Scientist: The target is a cyanophage protein containing the Pam3 baseplate plug gp18 domain, and the binder is a nanobody.

Target sequence: MAVRDYIPIEIDNIPELFEIDLAGRSYLFGINYAASEDLYSVDLYDINEVPIILGEKLVLNERLWSDFVNDQLPPIDIVPLDESGKEQCITKENFMKTVFLYVDDLSDEVQNPSLDNEVG

Starting nanobody: EVQLVESGGGLVQPGGSLTLSCAASGFTFSSYGMAWYRQAPGKKRELVAYISPHGMTIYMKSVKGRFTISRDNAKNSVYLQMNSLRAEDTAVYYCAAYGRNGFNNYWGQGTLVTVSS

In silico complex, binder last:
């Protein structure tokens, strides 16, 4: 059975900026929460703190940056998922409790990744 | 039954190096993400480095380029290579394991690293 990687986010530290290696490249990954909208968002920078793409809203079951073609983006899928199948959206109450930000390894022996991120 | 046993802590001069090790038992090591946390007196515990089951790494900003996390699934062990140590790296370092769905997380007892001239 394939094990899915997820990004271990410390809720008490949001807003937070950390360095992450994705698909052999290093990025700065920012996580933010907007209380008025009950919404988490992601900012992505290169290691020199130059913005790549900011303000990507986390939406359950939707891959980050799926609408963008940009060769600076990591060539892997990042997707908020609830493995229980019971959650309908991401909230303050469920993020990092039942909904996790998964990194989809493009292995095809157990999971069938839906798309390569190189699609324009 | 689950154990995470850290070793390798000690006293080191600024600019020096240490390698921390964490030996794991009692769970399927290869399916867990592994982390090093640290806690200095009067400060909250912070994630230093993380390595996923498939090798994705995360580092706190202040240690990137100086610290390297690695794992050896055959030995059920995770390592933290710490180079160019600074006084602010002084802390108790904890090994942690992250289970599926964020449940069944495990913690070691900690190993003290002191960086002092």
């Amino acid at each position: 059975m394939a094990v899915r990687d997820y990004i271990p986010i410390e809720i008490d530290n949001i807003p937070e900026l950390f360095e992450i290696d994705l698909a052999g490249r290093s990025y700065l990954f920012g996580i933010n929460y907007a209380a008025s909208e009950d919404l988490y968002s992601v900012d992505l920078y290169d290691i020199n703190e130059v913005p790549i793409i900011l303000g990507e809203k986390l939406v359950l079951n939707e891959r980050l940056w799926s609408d963008f073609v940009n060769d600076q983006l990591p060539p892997i899928d990042i997707v908020p998922l609830d493995e229980s199948g019971k959650e309908q959206c991401i909230t303050k109450e469920n993020f990092m409790k039942t909904v996790f930000l998964y990194v989809d390894d493009l292995s095809d022996e157990v999971q069938n990744p839906s798309l390569d991120n190189e699609v324009g | 039954e689950v154990q995470l046993v850290e070793s390798g802590g000690g006293l080191v001069q600024p600019g020096g190096s240490l390698t921390l090790s964490c030996a794991a038992s009692g769970f399927t090591f290869s399916s867990y993400g592994m982390a090093w946390y640290r806690q200095a007196p009067g400060k909250k515990r912070e994630l230093v480095a993380y390595i996923s089951p498939h090798g994705m790494t995360i580092y706190m900003k202040s240690v990137k380029g100086r610290f390297t996390i690695s794992r050896d699934n055959a030995k059920n062990s995770v390592y933290l290579q710490m180079n160019s140590l600074r006084a602010e790296d002084t802390a108790v370092y904890y090994c942690a394991a992250y289970g599926r769905n964020g449940f069944n997380n495990y913690w070691g007892q900690g190993t003290l690293v002191t960086v002092s001239s």

Where do they meet?

Colleague: At an acidic site with a hydrophobic patch. The target offers a loop carrying Asp5, Ile7, Pro8 and Glu10, and a strand running from Leu17 to Leu22. The nanobody's CDR2 spans both, helped by CDR3 and the framework. Numbering is sequential along each chain, not an antibody scheme. All the structures and binding effects here are predicted rather than measured.

Scientist: What does Y59K do to the starting design?

Colleague: It is computed to be strongly favorable, and becomes the running best. In CDR2, Tyr59 makes a backbone hydrogen bond with the target's Glu19. Lys59 keeps it and also rests against that glutamate, while the binder's Asn101 gains contact with target Phe100. A positive side chain probably suits this acidic strand.

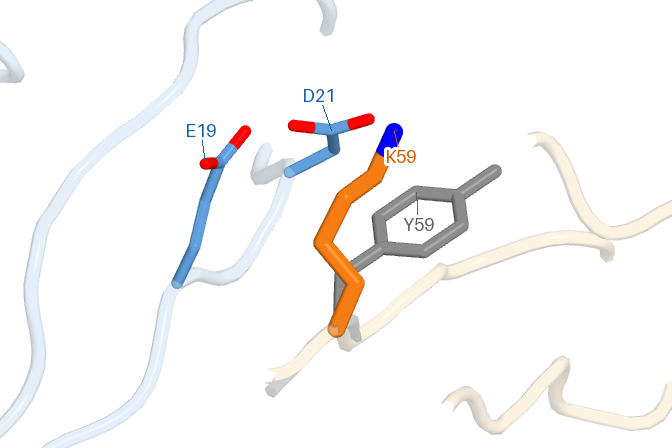
Y59K beside target Glu19 and Asp21, with the old side chain gray, the new one orange and target residues blue. Throughout, dashed lines are the polar contacts of just the one model drawn; the text goes by what most predictions agree on, which may be fewer bonds.

Scientist: Building on that, what about M56F+N101Y?

Colleague: The pair is computed to be unfavorable and is dropped. Met56 in CDR2 nestles among the target's Ile7, Ile20, Leu22 and Val103; phenylalanine keeps these neighbors and adds Asp5 and Tyr6. In CDR3, Tyr101 loses the asparagine's hydrogen bonds to target Glu83 and Tyr102 and only grazes Phe100. Either edit could carry the cost.

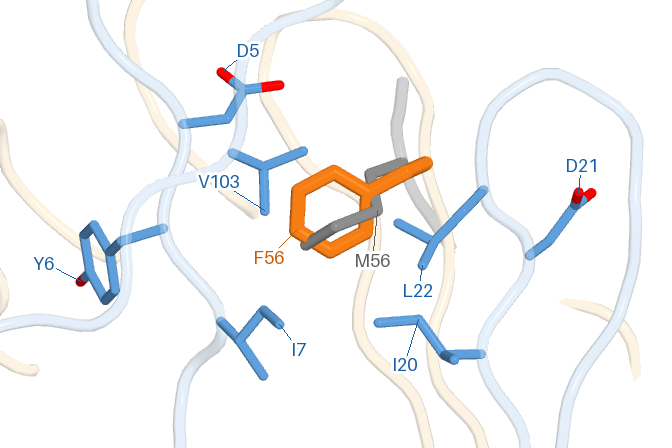
M56F among target Asp5, Tyr6, Ile7, Ile20, Leu22 and Val103.

Scientist: How does T57D+G99H fare?

Colleague: It is computed to be very unfavorable. The binder's Thr57 hydrogen-bonds to target Asp21 through both backbone and side chain, and the backbone of Gly99 in CDR3 bonds to target Tyr6. The mutant cannot be placed reliably on the target. Aspartate might repel Asp21, or histidine might crowd the loop, but the effects cannot be separated.

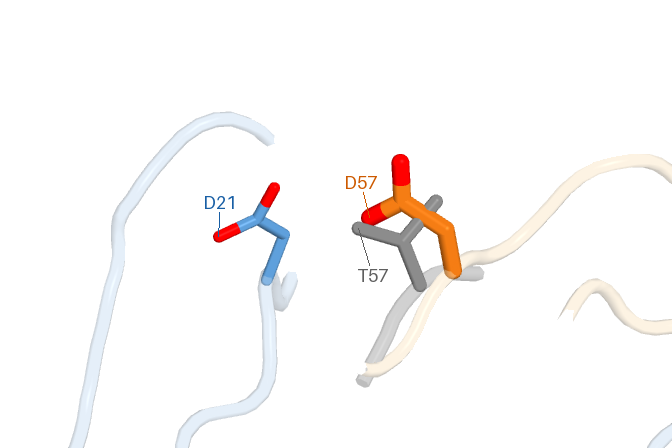
T57D beside target Asp21.

Scientist: And S31T+S52R?

Colleague: This mutant too is computed to be strongly unfavorable. Ser31 in CDR1 only brushes target Val3, whereas Ser52 in CDR2 sits against target Asp5 and hydrogen-bonds to it. No dependable arrangement emerges after the edits. Position 52 is the likelier cause, though this pair alone cannot show that.

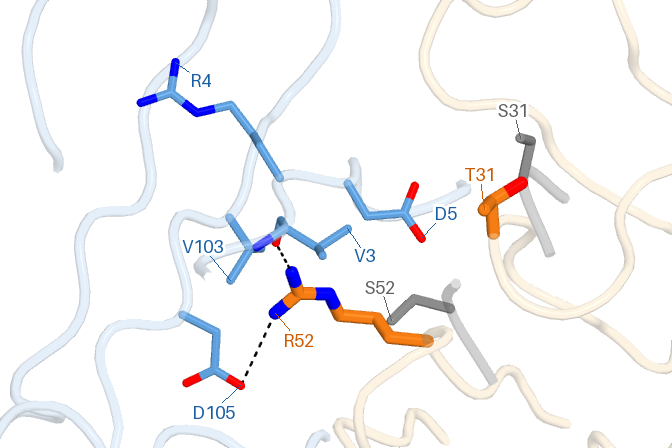
S31T+S52R with target Val3, Arg4, Asp5, Val103 and Asp105.

Scientist: What happens with T57Y?

Colleague: The edit is computed to be unfavorable, so threonine stays. Tyr57 preserves the backbone pairing with target Asp21 and lies against it, but the side-chain hydrogen bond disappears. Threonine's hydroxyl, held close to the backbone, seems better placed for that partner.

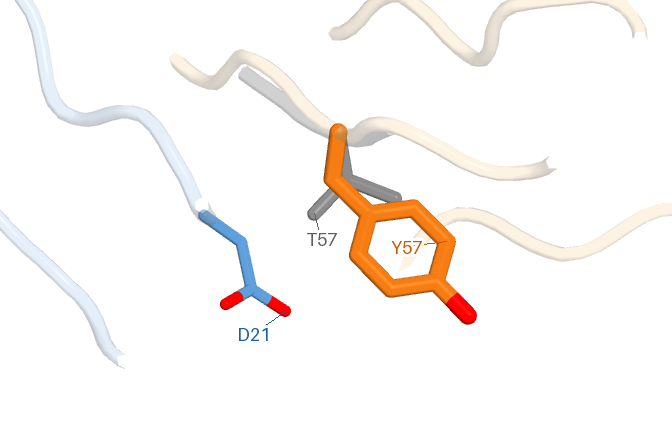
T57Y next to target Asp21.

Scientist: What about Y98K, in CDR3?

Colleague: That is computed to be favorable, and it joins Y59K in the running best. Tyr98 leans on target Pro8; lysine keeps that contact and forms a salt bridge with target Glu10. The charge pair apparently outweighs the loss of hydrogen bonds from the binder's Asn101 to target Glu83 and Tyr102, and from its Gly102 to target Tyr6.

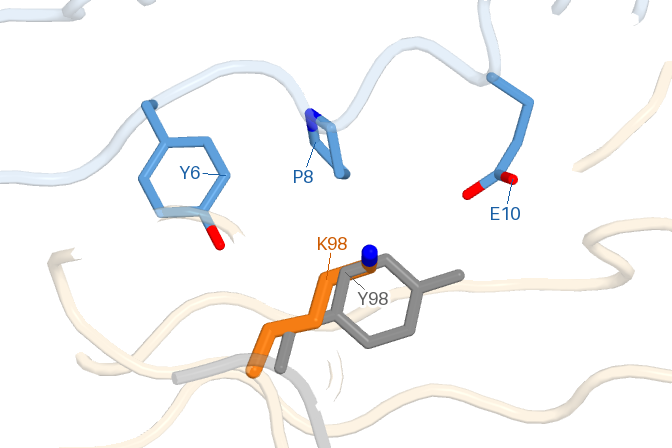
Y98K with target Tyr6, Pro8 and Glu10.

Scientist: How does M56G+G102A compare with that?

Colleague: It is computed to be highly unfavorable, and its position on the target becomes uncertain. Glycine removes the side chain that fills the hydrophobic patch around target Ile20 and Leu22, a plausible cause. But Gly102 in CDR3, though it only skims target Tyr6 and Phe100, may allow a loop shape that alanine resists.

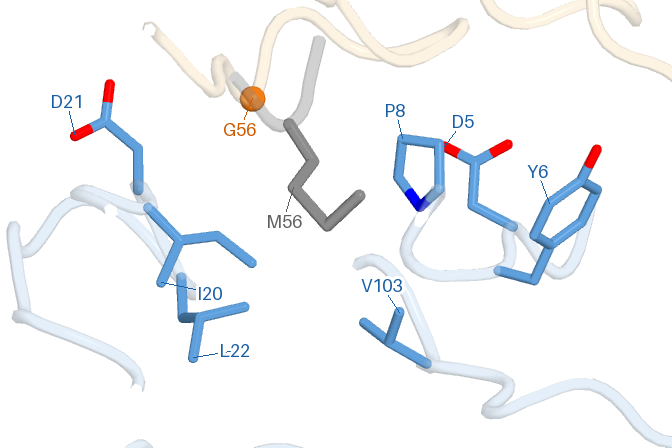
M56G with target Asp5, Tyr6, Pro8, Ile20, Leu22 and Val103.

Scientist: And S52R by itself?

Colleague: Alone, it is computed to be strongly unfavorable. Serine's close hydrogen bond to target Asp5 gives way to a complex that cannot be modelled with confidence. Arginine might look like a natural partner for aspartate, but there is probably too little room for it here.

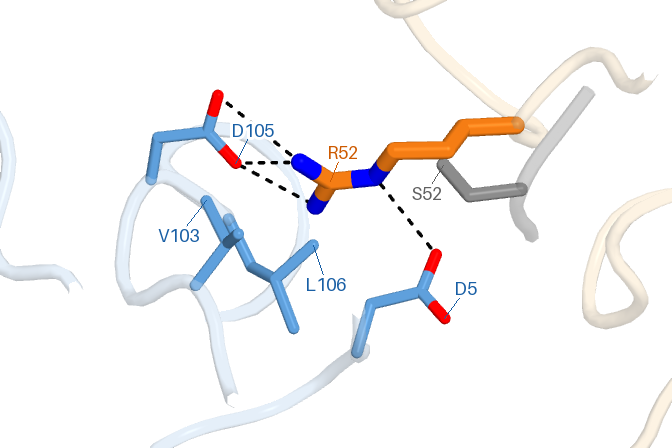
S52R with target Asp5, Val103, Asp105 and Leu106.

Scientist: What does H54K do?

Colleague: It is computed to be roughly neutral, so the running best keeps histidine. His54 in CDR2 touches target Val3 and Asp5 and hydrogen-bonds to Asp5. Lysine stays against Asp5 but bonds to the backbone of Val3, which looks like an even trade.

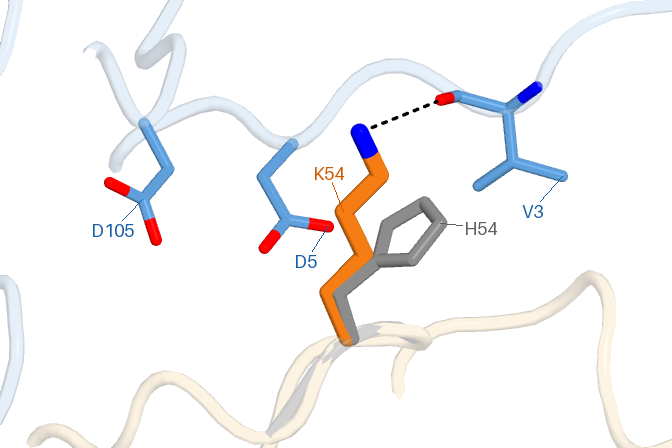
H54K near target Val3, Asp5 and Asp105.

Scientist: How about S52N?

Colleague: By a wide margin, it is computed to be unfavorable. Asn52 retains serine's contacts with target Asp5 and adds a hydrogen bond to target Asp105. However, the binder's Pro53 loses target Val3, and its His54 loses both packing and a hydrogen bond with Asp5. Even a modestly larger side chain seems to displace its neighbors.

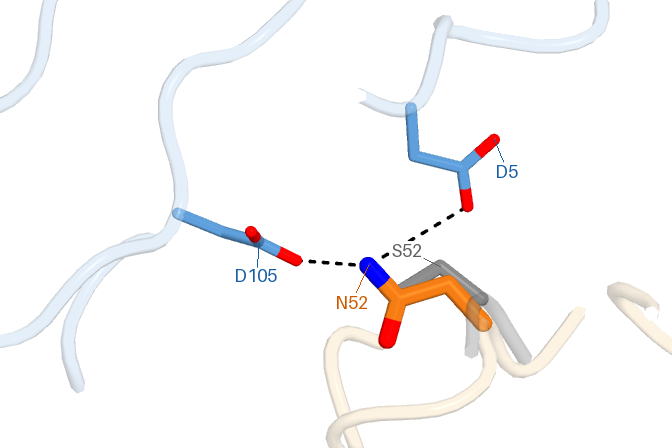
S52N with target Asp5 and Asp105.

Scientist: And K59Q?

Colleague: Glutamine is computed to be very unfavorable. It makes the same backbone bond and side-chain contact with target Glu19 as lysine, so the contacts do not explain the result. Since lysine outperforms both tyrosine and glutamine, attraction between its charge and the acidic surface is a reasonable inference.

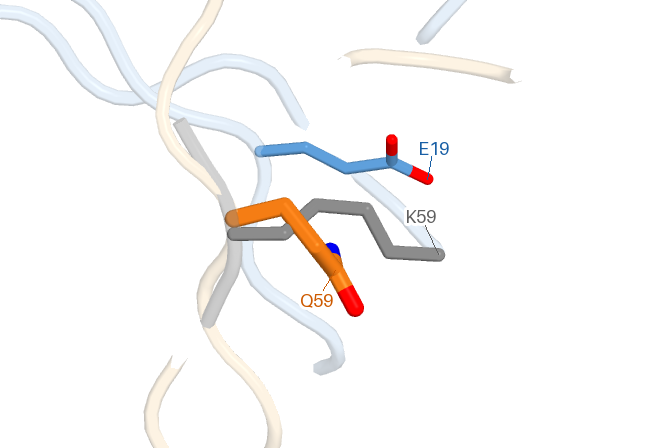
K59Q beside target Glu19.

Scientist: What comes of M56W+I58W?

Colleague: Together they are computed to be about neutral, and neither is kept. Trp56 holds methionine's contacts and extends to target Asp5, Tyr6, Pro8 and Asp105. Ile58, also in CDR2, touches target Ile7, Pro8, Phe18 and Ile20; Trp58 loses Ile7 but hydrogen-bonds to the backbone of Pro8. Elsewhere, the binder's Tyr50 gains a bond to target Asp5, while its His54 and Tyr37 lose theirs to target Asp5 and Glu10. The gains and losses may cancel.

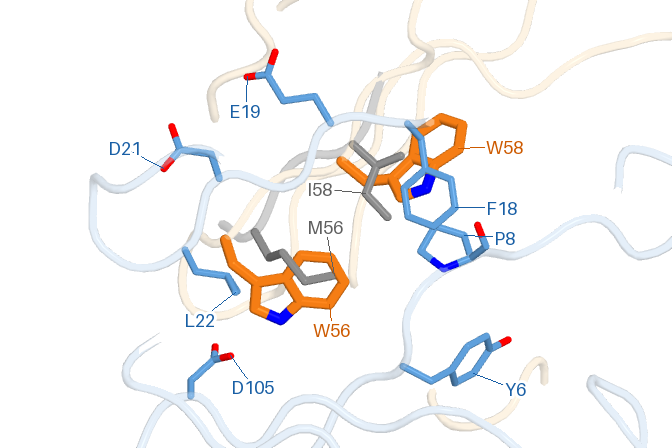
M56W+I58W with target Tyr6, Pro8, Phe18, Glu19, Asp21, Leu22 and Asp105.

Scientist: What about S31G+S52R?

Colleague: The combination is computed to be strongly unfavorable, with no trustworthy placement of the nanobody. Ser31 has only a glancing contact with target Val3 to lose. Replacing Ser52, the partner of target Asp5, with arginine is already very costly alone, and glycine at 31 does not rescue it.

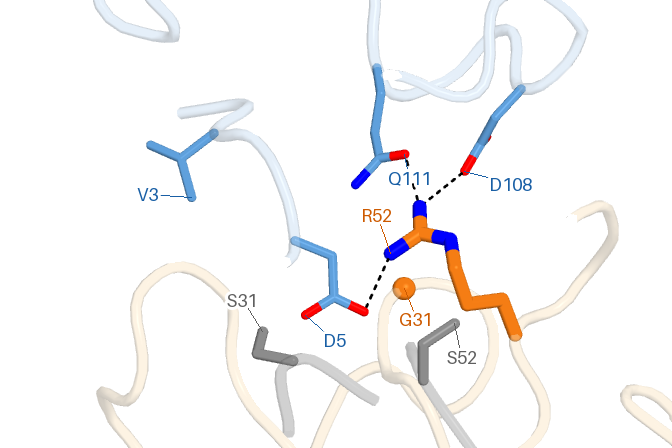
S31G+S52R with target Val3, Asp5, Asp108 and Gln111.

Scientist: How does Y50G turn out?

Colleague: It is computed to be highly unfavorable. The ring of Tyr50 in CDR2 rests on target Pro8, which glycine hardly reaches. The binder's Ser52, Pro53 and His54 also lose contacts with target Asp5 and Val3, although CDR3 gains some with target Lys97 and Phe100. The ring probably helps seat CDR2 as well as covering the proline.

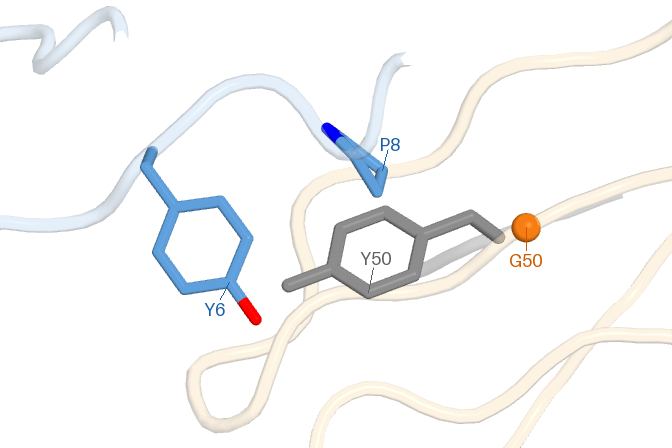
Y50G near target Tyr6 and Pro8.

Scientist: And Y50R?

Colleague: Arginine is also computed to be very unfavorable. It keeps contact with target Pro8, hydrogen-bonds to the backbones of Pro8 and Ile9, and forms a salt bridge with Glu10. Yet the binder's Ser52 and His54 lose contacts with target Asp5, and its Gly99 loses the bond to target Tyr6. As with glycine, disturbing the contacts around Asp5 may be the decisive cost.

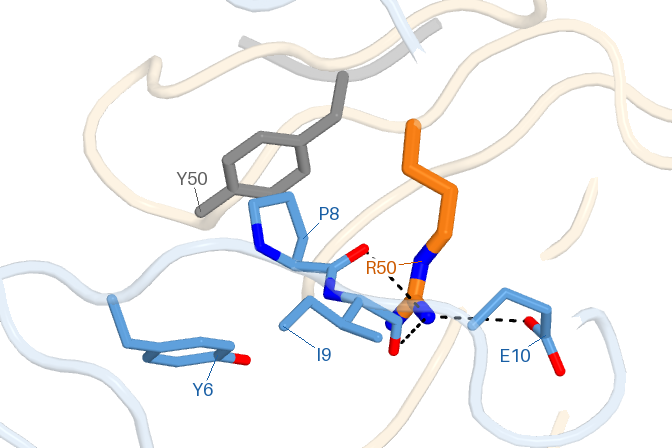
Y50R with target Tyr6, Pro8, Ile9 and Glu10.

Scientist: What does I58T+R100Y do?

Colleague: This mutant is computed to be favorable and becomes the running best. Thr58 gives up target Ile7 but still touches Pro8, Phe18 and Ile20. In CDR3, Arg100 has only faint contacts, including one with target Glu83, whereas Tyr100 lies against that glutamate and hydrogen-bonds to it. That could explain the gain, but neither edit appears alone, so the credit belongs to the pair.

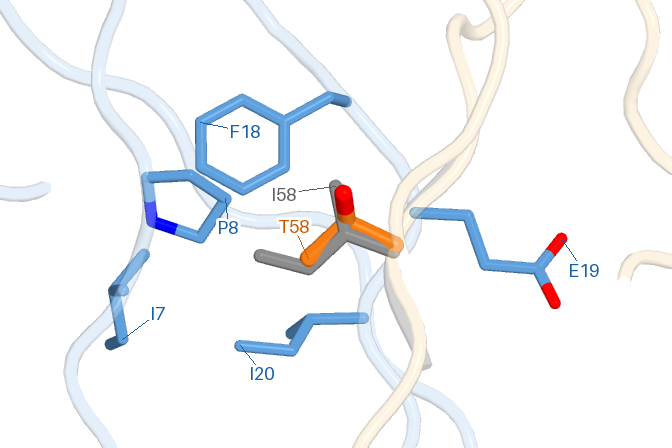
I58T with target Ile7, Pro8, Phe18, Glu19 and Ile20.

Scientist: Which design is best overall?

Colleague: The one carrying I58T+Y59K+Y98K+R100Y. Relative to the start it is computed to be strongly favorable, and its interface is predicted with confidence.

Its sequence: EVQLVESGGGLVQPGGSLTLSCAASGFTFSSYGMAWYRQAPGKKRELVAYISPHGMTTKMKSVKGRFTISRDNAKNSVYLQMNSLRAEDTAVYYCAAKGYNGFNNYWGQGTLVTVSS

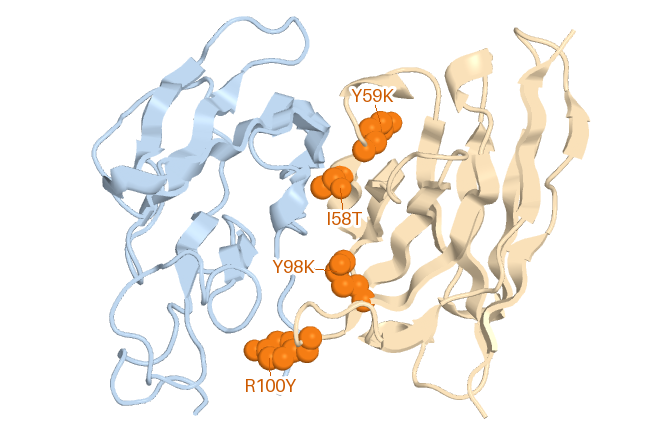
The whole final complex, with the target pale blue, the binder pale orange and side chains that differ from the start as orange spheres.

Scientist: So what does this target want from a binder?

Colleague: The predictions favor a CDR2 whose backbone at 57 and 59 pairs with the target's Asp21 and Glu19, with threonine's short hydroxyl at 57 and a positive lysine at 59. They favor Tyr50 against target Pro8, a small serine at 52 beside target Asp5, and a hydrophobic side chain such as Met56 in the patch around target Ile20. In CDR3, they favor Lys98 facing target Glu10 and, in combination with Thr58, Tyr100 against target Glu83. The framework's Tyr37, Lys44 and Lys61 add polar contacts with target Glu10, Asn13 and Glu49.

Lysine at 54, or tryptophans at both 56 and 58, are tolerated without predicted gain. The predictions argue against enlarging Ser52, replacing Tyr50, putting tyrosine at 57 or removing the charge at 59. Even on this acidic target, an added positive charge or hydrogen bond seems to help only where it leaves CDR2 well seated.